A nanobody against a Tat pathway signal sequence domain protein

The surface this nanobody covers is mostly beta strand, with a short stretch of loop alongside. It offers a hydrophobic patch of methionine, valine and isoleucine, together with polar and charged side chains. The target is a Tat pathway signal sequence domain protein from Phyllobacteriaceae. All structures and binding effects here are computed, not measured.

Target sequence: MRSAAAWGRILTAALLASAVPLHGAAAQEAGETSPAAILSVELNGLQPTETGCRFTFVVSNGLGGELASAAFELVLFDKAGMVSRMTIVDFKDLPQGKTKVRQFDFSGVDCANLGRVLVNDATDCTGTGIDARACIRDLKTETRADVAFGT

Starting nanobody: DVQLVESGGGLVQPGGSLRLSCAASGFIFSLYLMGWFRQAPGKEREFIGAITSRTSMTFYAVSVKGRFTISRDNSKNTLYLQMNSLRPEDTAVYYCAAVNRVDFDPGKDYDYWGQGTLVTVSS

In silico complex, binder last:
């Protein structure tokens, strides 16, 4: 019965060792990676053109499948808060796990007078095993431009 | 054949309220952005506001914001304009309009128009 104390300490050390690996693996601090189902759309820039404004989008499909088609209705607000344009940006197919850059020129749009860019709806969201709602539900928006961009 | 038919116009006193309706046929109403415009005698047609198709987001001209409310009932193919706190300056023929384009200015770029209904705000 005097071996029970040594046995308990060995078991405690083994449990700590088990906890540490699980804690490290469960740190899934690797789980600090994005959730598996994210469609990322970044407004990367606005560039004045001779006739309007060029939008640059950086898009990454993390939805877990191939998007055959993805298109969004955008609402452009001026700095006074009035709707000045409604338009559809069609990213076309979005390969799983790749980053795609798309540019759109909007004639008659003044980059300097943009107050906000709203993603108002997904007008097309199709792919094998893709829920039609996924493009809005799992949408993550970011902007590097000096204008608000999002849902 | 597309038709937009406004109704509910009439004579109303200043500070009063009036509700306009726009009955739509000949297109898939739920796919269209719907707008309201007005034209006073001797004036250019003025954008009042609009409501989007799927999300029913509304937006208004500054002259009517806070007084006018746009709504739609897709099951009845009907667009509405609730006008409150009416002023003599609101006297005009009111038009509904419809558009389903991929890139447009919602303040002017519409494909289908109604015939209009007269609203007179007078003591």
């Amino acid at each position: 019965m005097r071996s029970a104390a040594a046995w308990g300490r060995i078991l405690t050390a083994a449990l700590l060792a088990s906890a540490v690996p699980l804690h490290g693996a469960a740190a899934q601090e690797a789980g600090e990676t994005s959730p598996a189902a994210i469609l990322s759309v970044e407004l990367n820039g606005l560039q004045p053109t001779e006739t309007g404004c060029r939008f640059t989008f950086v898009v990454s499909n993390g939805l877990g499948g191939e998007l055959a088609s993805a298109a969004f209705e955008l609402v452009l607000f001026d700095k006074a808060g009035m709707v000045s344009r409604m338009t559809i940006v069609d990213f076309k197919d979005l390969p799983q796990g790749k980053t795609k850059v798309r540019q759109f020129d909007f004639s008659g749009v003044d980059c300097a007078n943009l107050g906000r860019v709203l993603v108002n709806d997904a007008t097309d969201c199709t792919g094998t095993g893709i829920d039609a709602r996924a493009c809005i539900r799992d949408l993550k928006t970011e902007t590097r431009a000096d204008v608000a961009f999002g849902t | 054949d597309v038709q937009l038919v406004e109704s509910g116009g009439g004579l109303v006193q200043p500070g009063g309220s009036l509700r306009l309706s726009c009955a739509a046929s000949g297109f898939i109403f739920s796919l269209y952005l719907m707008g309201w415009f007005r034209q006073a005698p001797g004036k250019e047609r003025e954008f009042i506001g609009a409501i989007t198709s799927r999300t029913s987001m509304t937006f208004y001209a500054v002259s009517v914001k806070g007084r006018f409310t746009i709504s739609r009932d897709n099951s009845k193919n009907t667009l509405y304009l609730q006008m409150n706190s009416l002023r003599p300056e609101d006297t005009a023929v009111y038009y509904c309009a419809a558009v389903n384009r991929v890139d447009f200015d919602p303040g002017k770029d519409y494909d289908y128009w109604g015939q209009g209904t007269l609203v007179t705000v007078s003591s």

Numbering runs sequentially along each chain, without an antibody scheme. At the start, CDR3 makes backbone hydrogen bonds to the target strand from Met86 to Ile88, while CDR2 reaches target Val75, Asn120 and Asp121. All three CDRs touch target Met86. Each design is built on the best so far, which I call the baseline.

The first design is Leu33→Val/Asp103→Glu. Binder Leu33, in CDR1, rests on target Met86, and Asp103, in CDR3, lies against target Arg85 and Thr87, forming a salt bridge with the arginine. The variant is predicted to underperform the baseline and is dropped. It gives no reliable pose, so I cannot say whether the shorter hydrophobe or the longer acid is responsible.

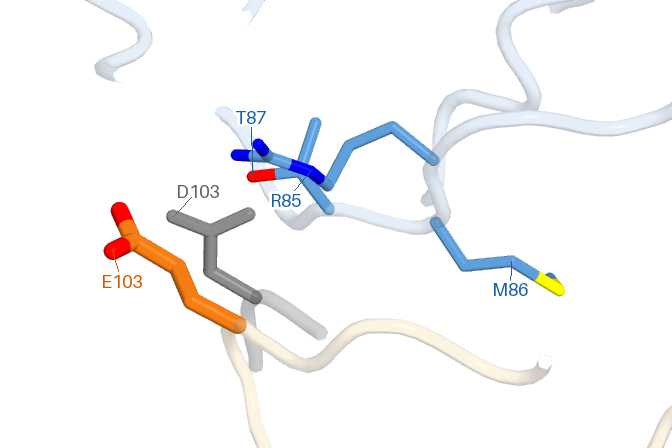
Asp103→Glu laid onto the earlier pose, with the old side chain gray, the new one orange, and target Arg85, Met86 and Thr87 blue. The close-ups each come from a single predicted structure, whose polar contacts are dashed; some don't hold up in repeat predictions, and the text doesn't count them.

Val102→Pro/Asp105→Asn alters CDR3. Binder Val102 touches target Ile88 and hydrogen bonds through its backbone to Thr87 and Ile88, while binder Asp105 only grazes target Ser84 and Arg85. Against the baseline, the prediction comes out far better, and both edits are kept. Pro102 retains the backbone bond to Ile88, and Asn105 remains peripheral. Elsewhere, binder framework Phe47 gains target Met82, and binder Thr55 loses its hydrogen bond to target Asn120. The contacts hardly explain so large a gain. Proline may stiffen the loop in its bound shape, or removing a charge may help.

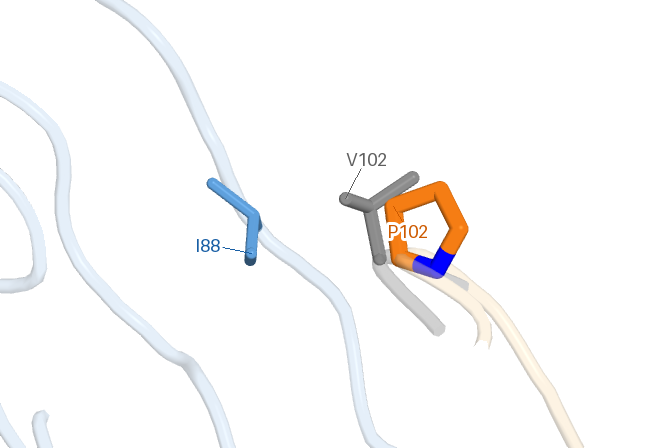
Val102→Pro beside target Ile88.

In Met57→Arg/Gly107→Arg, the CDR2 methionine sits on target Val75, and the CDR3 glycine has no steady partner. Modelled binding is stronger than the baseline's, so both edits carry forward. Arg57 lies against target Leu118 and hydrogen bonds to Asn120, while Arg107 forms a salt bridge with target Asp78 and covers Met82 and Val83. Binder Thr55 recovers its bond, Phe47 reaches target Val83, and binder Phe59 trades target Met86 for Val75. Arginine probably suits such places because its aliphatic stem can cover hydrophobic residues while its tip finds a polar partner.

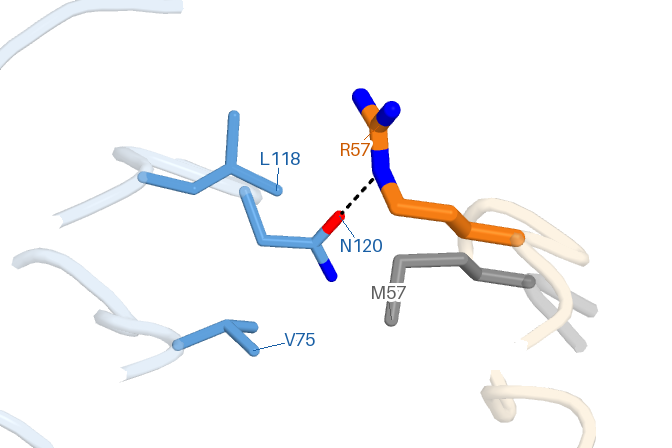
Met57→Arg with target Val75, Leu118 and Asn120.

Arg57→Ser/Asp103→Arg replaces the binder's contact with target Leu118 and Asn120, along with the acid paired with target Arg85. The prediction is that this greatly weakens binding, and the baseline stands. No trustworthy pose emerges, but a positive charge facing Arg85 would plausibly be repelled, and serine lacks arginine's reach.

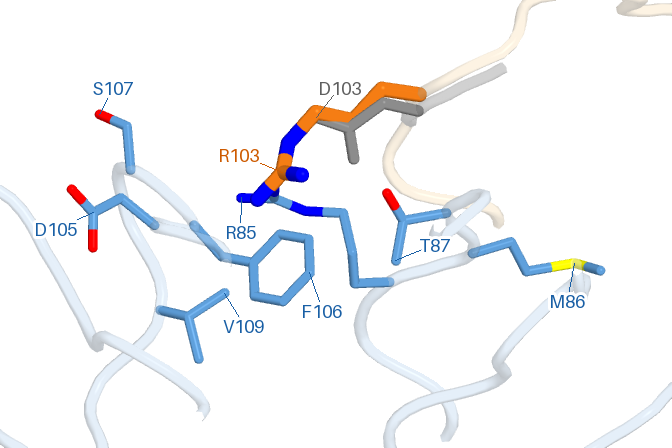
Asp103→Arg laid onto the earlier pose, near target Arg85, Thr87, Phe106 and Val109.

Leu33→Val/Ser53→Arg shortens the CDR1 residue on target Met86 and replaces a CDR2 serine that has no lasting contact. Predicted affinity goes up, and this becomes the baseline. Val33 still touches Met86, and Arg53 forms a salt bridge with target Glu73. Binder Pro102 also settles against target Ile88, and binder Arg107 adds a hydrogen bond to the backbone of target Val83. The new charge pair is the likeliest explanation, though it is not isolated. Since valine is tolerated here, suspicion in the first design shifts toward Glu103.

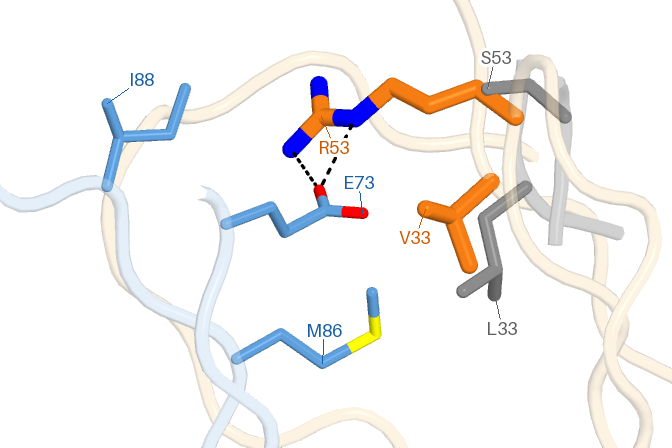
Leu33→Val/Ser53→Arg with target Glu73, Met86 and Ile88.

Pro102→Gln/Phe104→Leu changes the CDR3 residues that lie against target Ile88 and Met86, respectively, and pair with them backbone to backbone. The variant's computed binding falls far short of the baseline's. There is no dependable pose, though I suspect a looser loop or reduced cover over Met86 undermines the pairing.

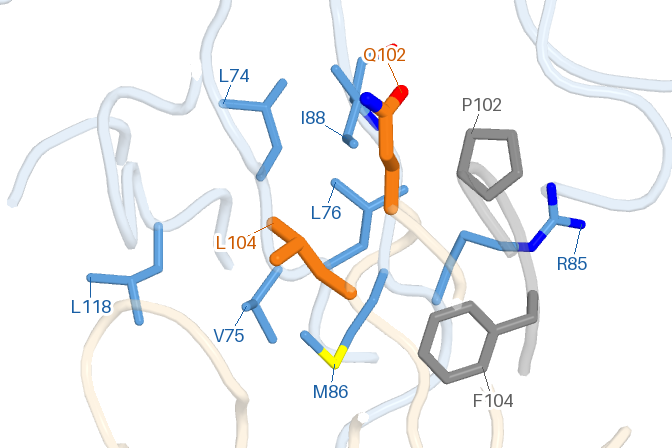
Pro102→Gln/Phe104→Leu laid onto the earlier pose, near target Val75, Met86 and Ile88.

Next is Phe59→Met/Pro106→Gln. Binder Phe59, in CDR2, covers target Val75, Phe77 and Val83, and binder Pro106, in CDR3, fits against target Val83, Arg85 and Met86. With the baseline as reference, the prediction is far worse. The binder cannot be placed with confidence, but exchanging rings for flexible chains could loosen the fit on this largely hydrophobic patch.

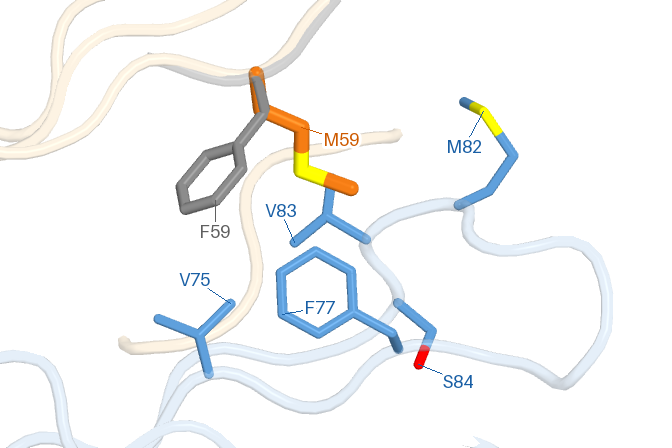
Phe59→Met laid onto the earlier pose, near target Val75, Phe77 and Val83.

Asn105→Asp/Arg107→Gly restores two starting residues. Binder Asn105 brushes target Ser84 and Arg85, whereas Arg107 engages target Asp78 and Val83. Compared with the baseline, modelled binding is much weaker. Asp105 stays marginal and Gly107 makes no steady contact, although binder Phe59 gains target Met86 and the Pro102 backbone bonds to target Thr87. Losing the arginine's interactions is the most visible cause, but the returning charge at 105 may contribute.

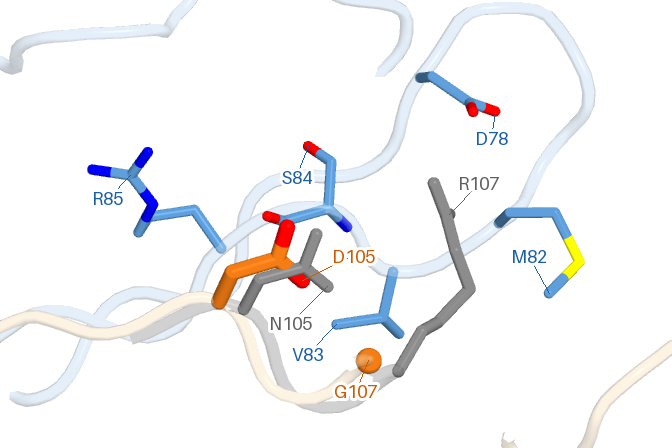
Asn105→Asp/Arg107→Gly with target Asp78, Val83, Ser84 and Arg85.

Thr55→Tyr/Phe59→Asn falls within CDR2. The threonine hydrogen bonds to target Asn120 and touches Asp121, and the phenylalanine occupies the hydrophobic patch. The expectation from modelling is that binding weakens sharply. Without a secure pose, I can only suggest that tyrosine is too bulky for the first site or asparagine too polar for the second.

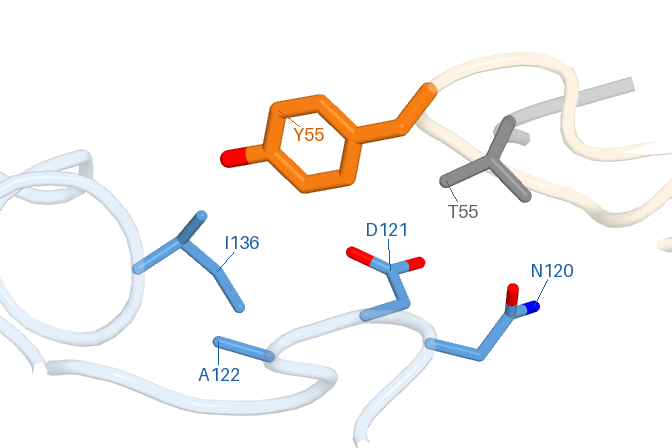
Thr55→Tyr with target Asn120, Asp121, Ala122 and Ile136.

Thr52→Tyr/Phe59→Gly edits a CDR2 threonine that touches target Met86, together with the ring over target Val75, Phe77 and Val83. Predicted affinity drops steeply. Tyr52 reaches target Val75, Met86 and Asn120, but Gly59 has no stable contact. Binder Arg53 and Thr55 gain interactions with target Asn120, while binder Arg57 loses its hydrogen bond there. A ring added nearby apparently cannot replace the one at 59, and it may itself disturb the loop.

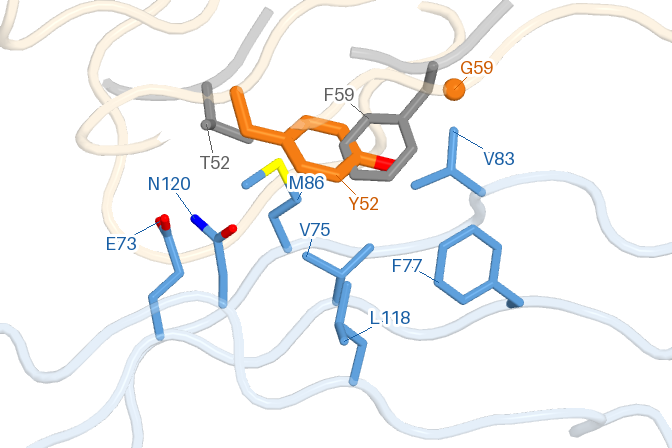
Thr52→Tyr/Phe59→Gly with target Val75, Phe77, Val83, Met86 and Asn120.

Arg53→Tyr/Arg107→Tyr exchanges the arginines paired with target Glu73 and Asp78 for aromatics. The variant is predicted to trail the baseline by a wide margin. Tyr53 finds no steady partner, and Tyr107 lies on target Met82 and Val83 without the salt bridge. This suggests that hydrophobic contact alone does not make up for pairing with these acids.

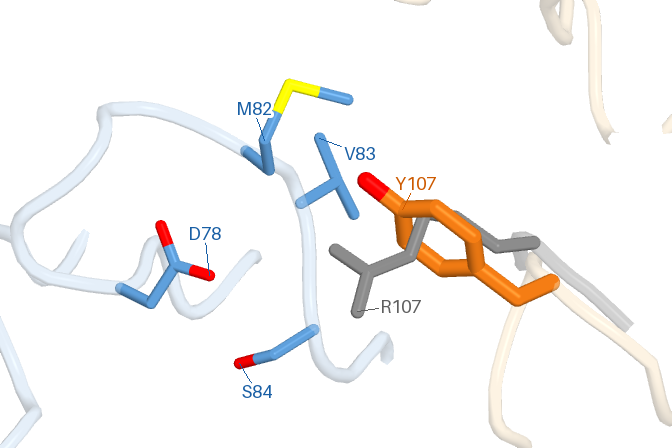
Arg107→Tyr with target Asp78, Met82, Val83 and Ser84.

In Thr55→Leu/Arg107→Pro, the threonine's partners are target Asn120 and Asp121, and the arginine's are target Asp78 and Val83. Set against the baseline, the computed result is far worse, with no convincing pose. Neither new side chain can hydrogen bond, which may be the reason, and proline could also distort CDR3.

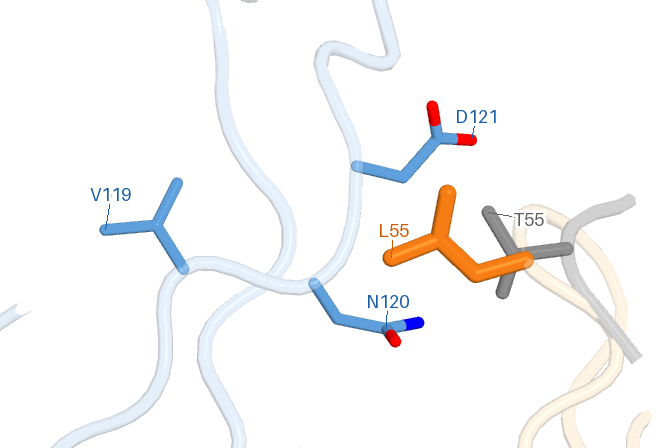
Thr55→Leu laid onto the earlier pose, near target Val119, Asn120 and Asp121.

Phe59→Thr/Asn105→Asp changes the ring on the hydrophobic patch and the residue skimming target Ser84 and Arg85. Versus the baseline, predicted binding is much weaker. Thr59 keeps target Val83 but reaches neither Val75 nor Phe77, and Asp105 remains at the margin. The uncovered patch is a likely cause, although both designs that restore Asp105 fare poorly, so its charge may matter too.

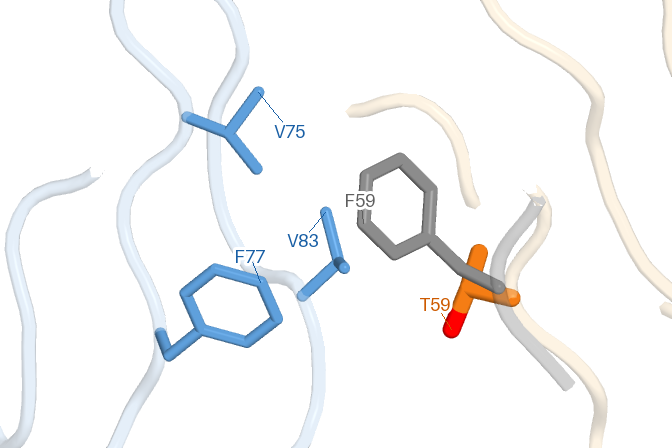
Phe59→Thr with target Val75, Phe77 and Val83.

Phe59→Val/Phe104→Trp puts a smaller hydrophobe over target Val75, Phe77 and Val83, and a larger aromatic at the contact with target Met86. The calculation suggests that this weakens binding greatly. No pose is reliable, but since both replacements are hydrophobic, size and shape probably matter at one site or both.

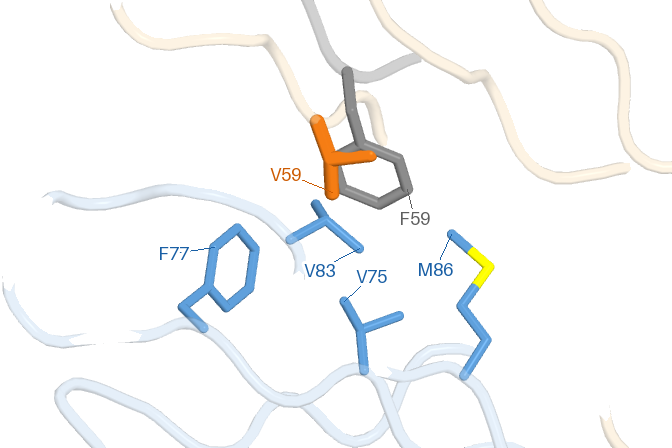
Phe59→Val with target Val75, Phe77, Val83 and Met86.

Phe59→Pro/Pro106→Ser edits two binder residues that share target Val83, the first also touching Val75 and Phe77, the second Arg85 and Met86. Predicted affinity falls a long way, and the placement is uncertain. Proline may disrupt the backbone at 59, while serine offers less nonpolar surface and less rigidity at 106.

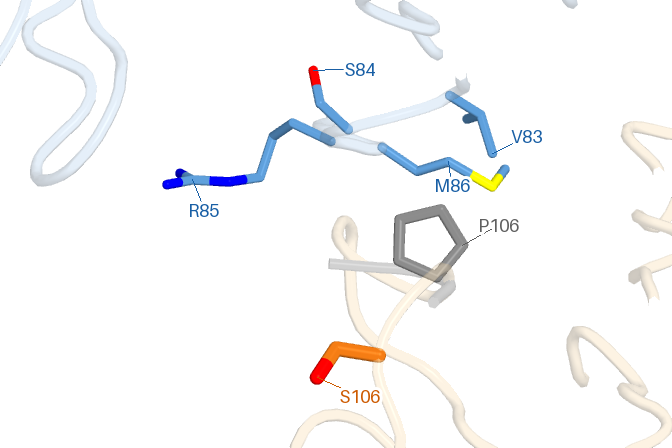
Pro106→Ser laid onto the earlier pose, near target Val83, Ser84, Arg85 and Met86.

Pro106→Lys/Arg107→Thr alters neighbours in CDR3, the proline against target Val83, Arg85 and Met86, and the arginine paired with target Asp78. The variant's modelled binding lags far behind the baseline's. With no firm pose to inspect, I would guess that lysine sits badly near Arg85, or that the salt bridge to Asp78 is missed.

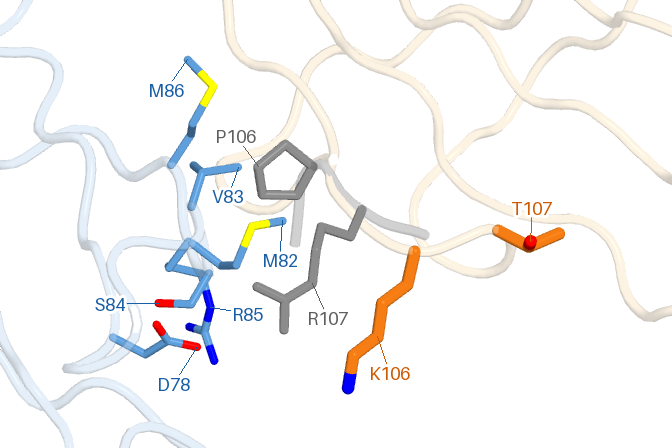
Pro106→Lys/Arg107→Thr laid onto the earlier pose, near target Asp78, Val83, Arg85 and Met86.

Arg53→Tyr/Asp103→Phe places aromatics where the binder pairs with target Glu73 and Arg85. Relative to the baseline, the prediction is far worse. Tyr53 only brushes Glu73. Phe103 lies against target Arg85 and Thr87 and extends to the target's Phe106 and Val109, but both salt bridges are gone. The wider hydrophobic contact seems not to repay the lost charge pairing.

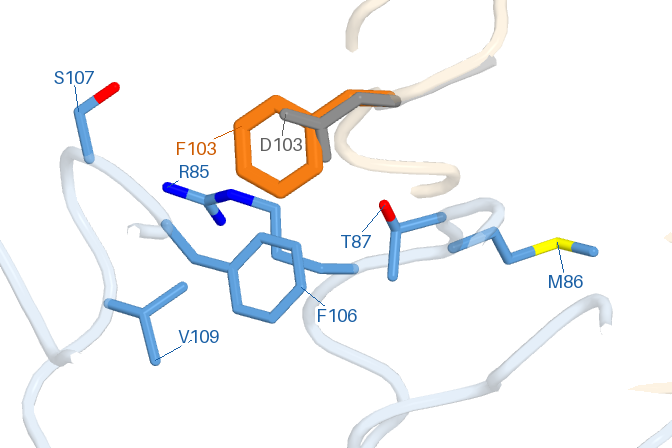
Asp103→Phe with target Arg85, Thr87, Phe106 and Val109.

The best design overall is therefore the fifth, which carries Leu33→Val/Ser53→Arg/Met57→Arg/Val102→Pro/Asp105→Asn/Gly107→Arg. It is predicted to bind far better than the start, and its interface is modelled with confidence.

Final nanobody: DVQLVESGGGLVQPGGSLRLSCAASGFIFSLYVMGWFRQAPGKEREFIGAITRRTSRTFYAVSVKGRFTISRDNSKNTLYLQMNSLRPEDTAVYYCAAVNRPDFNPRKDYDYWGQGTLVTVSS

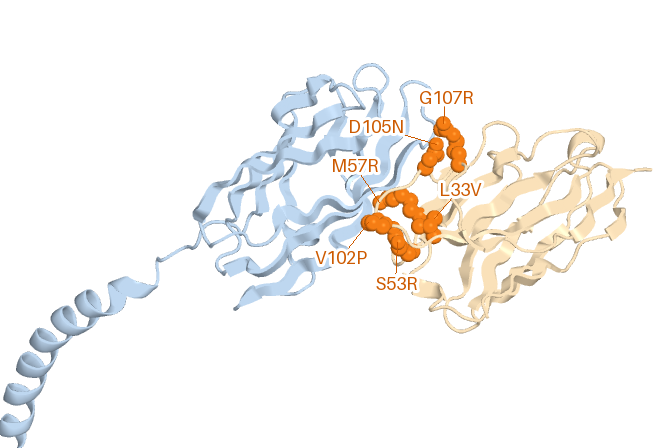
The whole final complex, with the target pale blue, the binder pale orange, and side chains that differ from the start as orange spheres.

The predictions favor a binder whose CDR3 pairs its backbone with target Met86 and Ile88, using Phe104 and Pro102, with Pro106 fitted alongside. They favor an aromatic Phe59 over target Val75, Phe77 and Val83, and modest side chains, Val33 and Thr52, against target Met86. Around this core they favor complementary charges: binder Arg53, Arg54 and Arg107 for target Glu73, Asp121 and Asp78, respectively, and binder Asp103 for target Arg85. Binder Thr55 and Arg57 supply hydrogen bonds to target Asn120, and the better designs carry a neutral Asn105.

Because the edits come in pairs, each single preference is an inference. With that caution, the predictions argue against giving up the binder's rings at 59, 102 or 106, resizing Phe104, putting bulk at 55, or trading salt bridges for aromatic contact.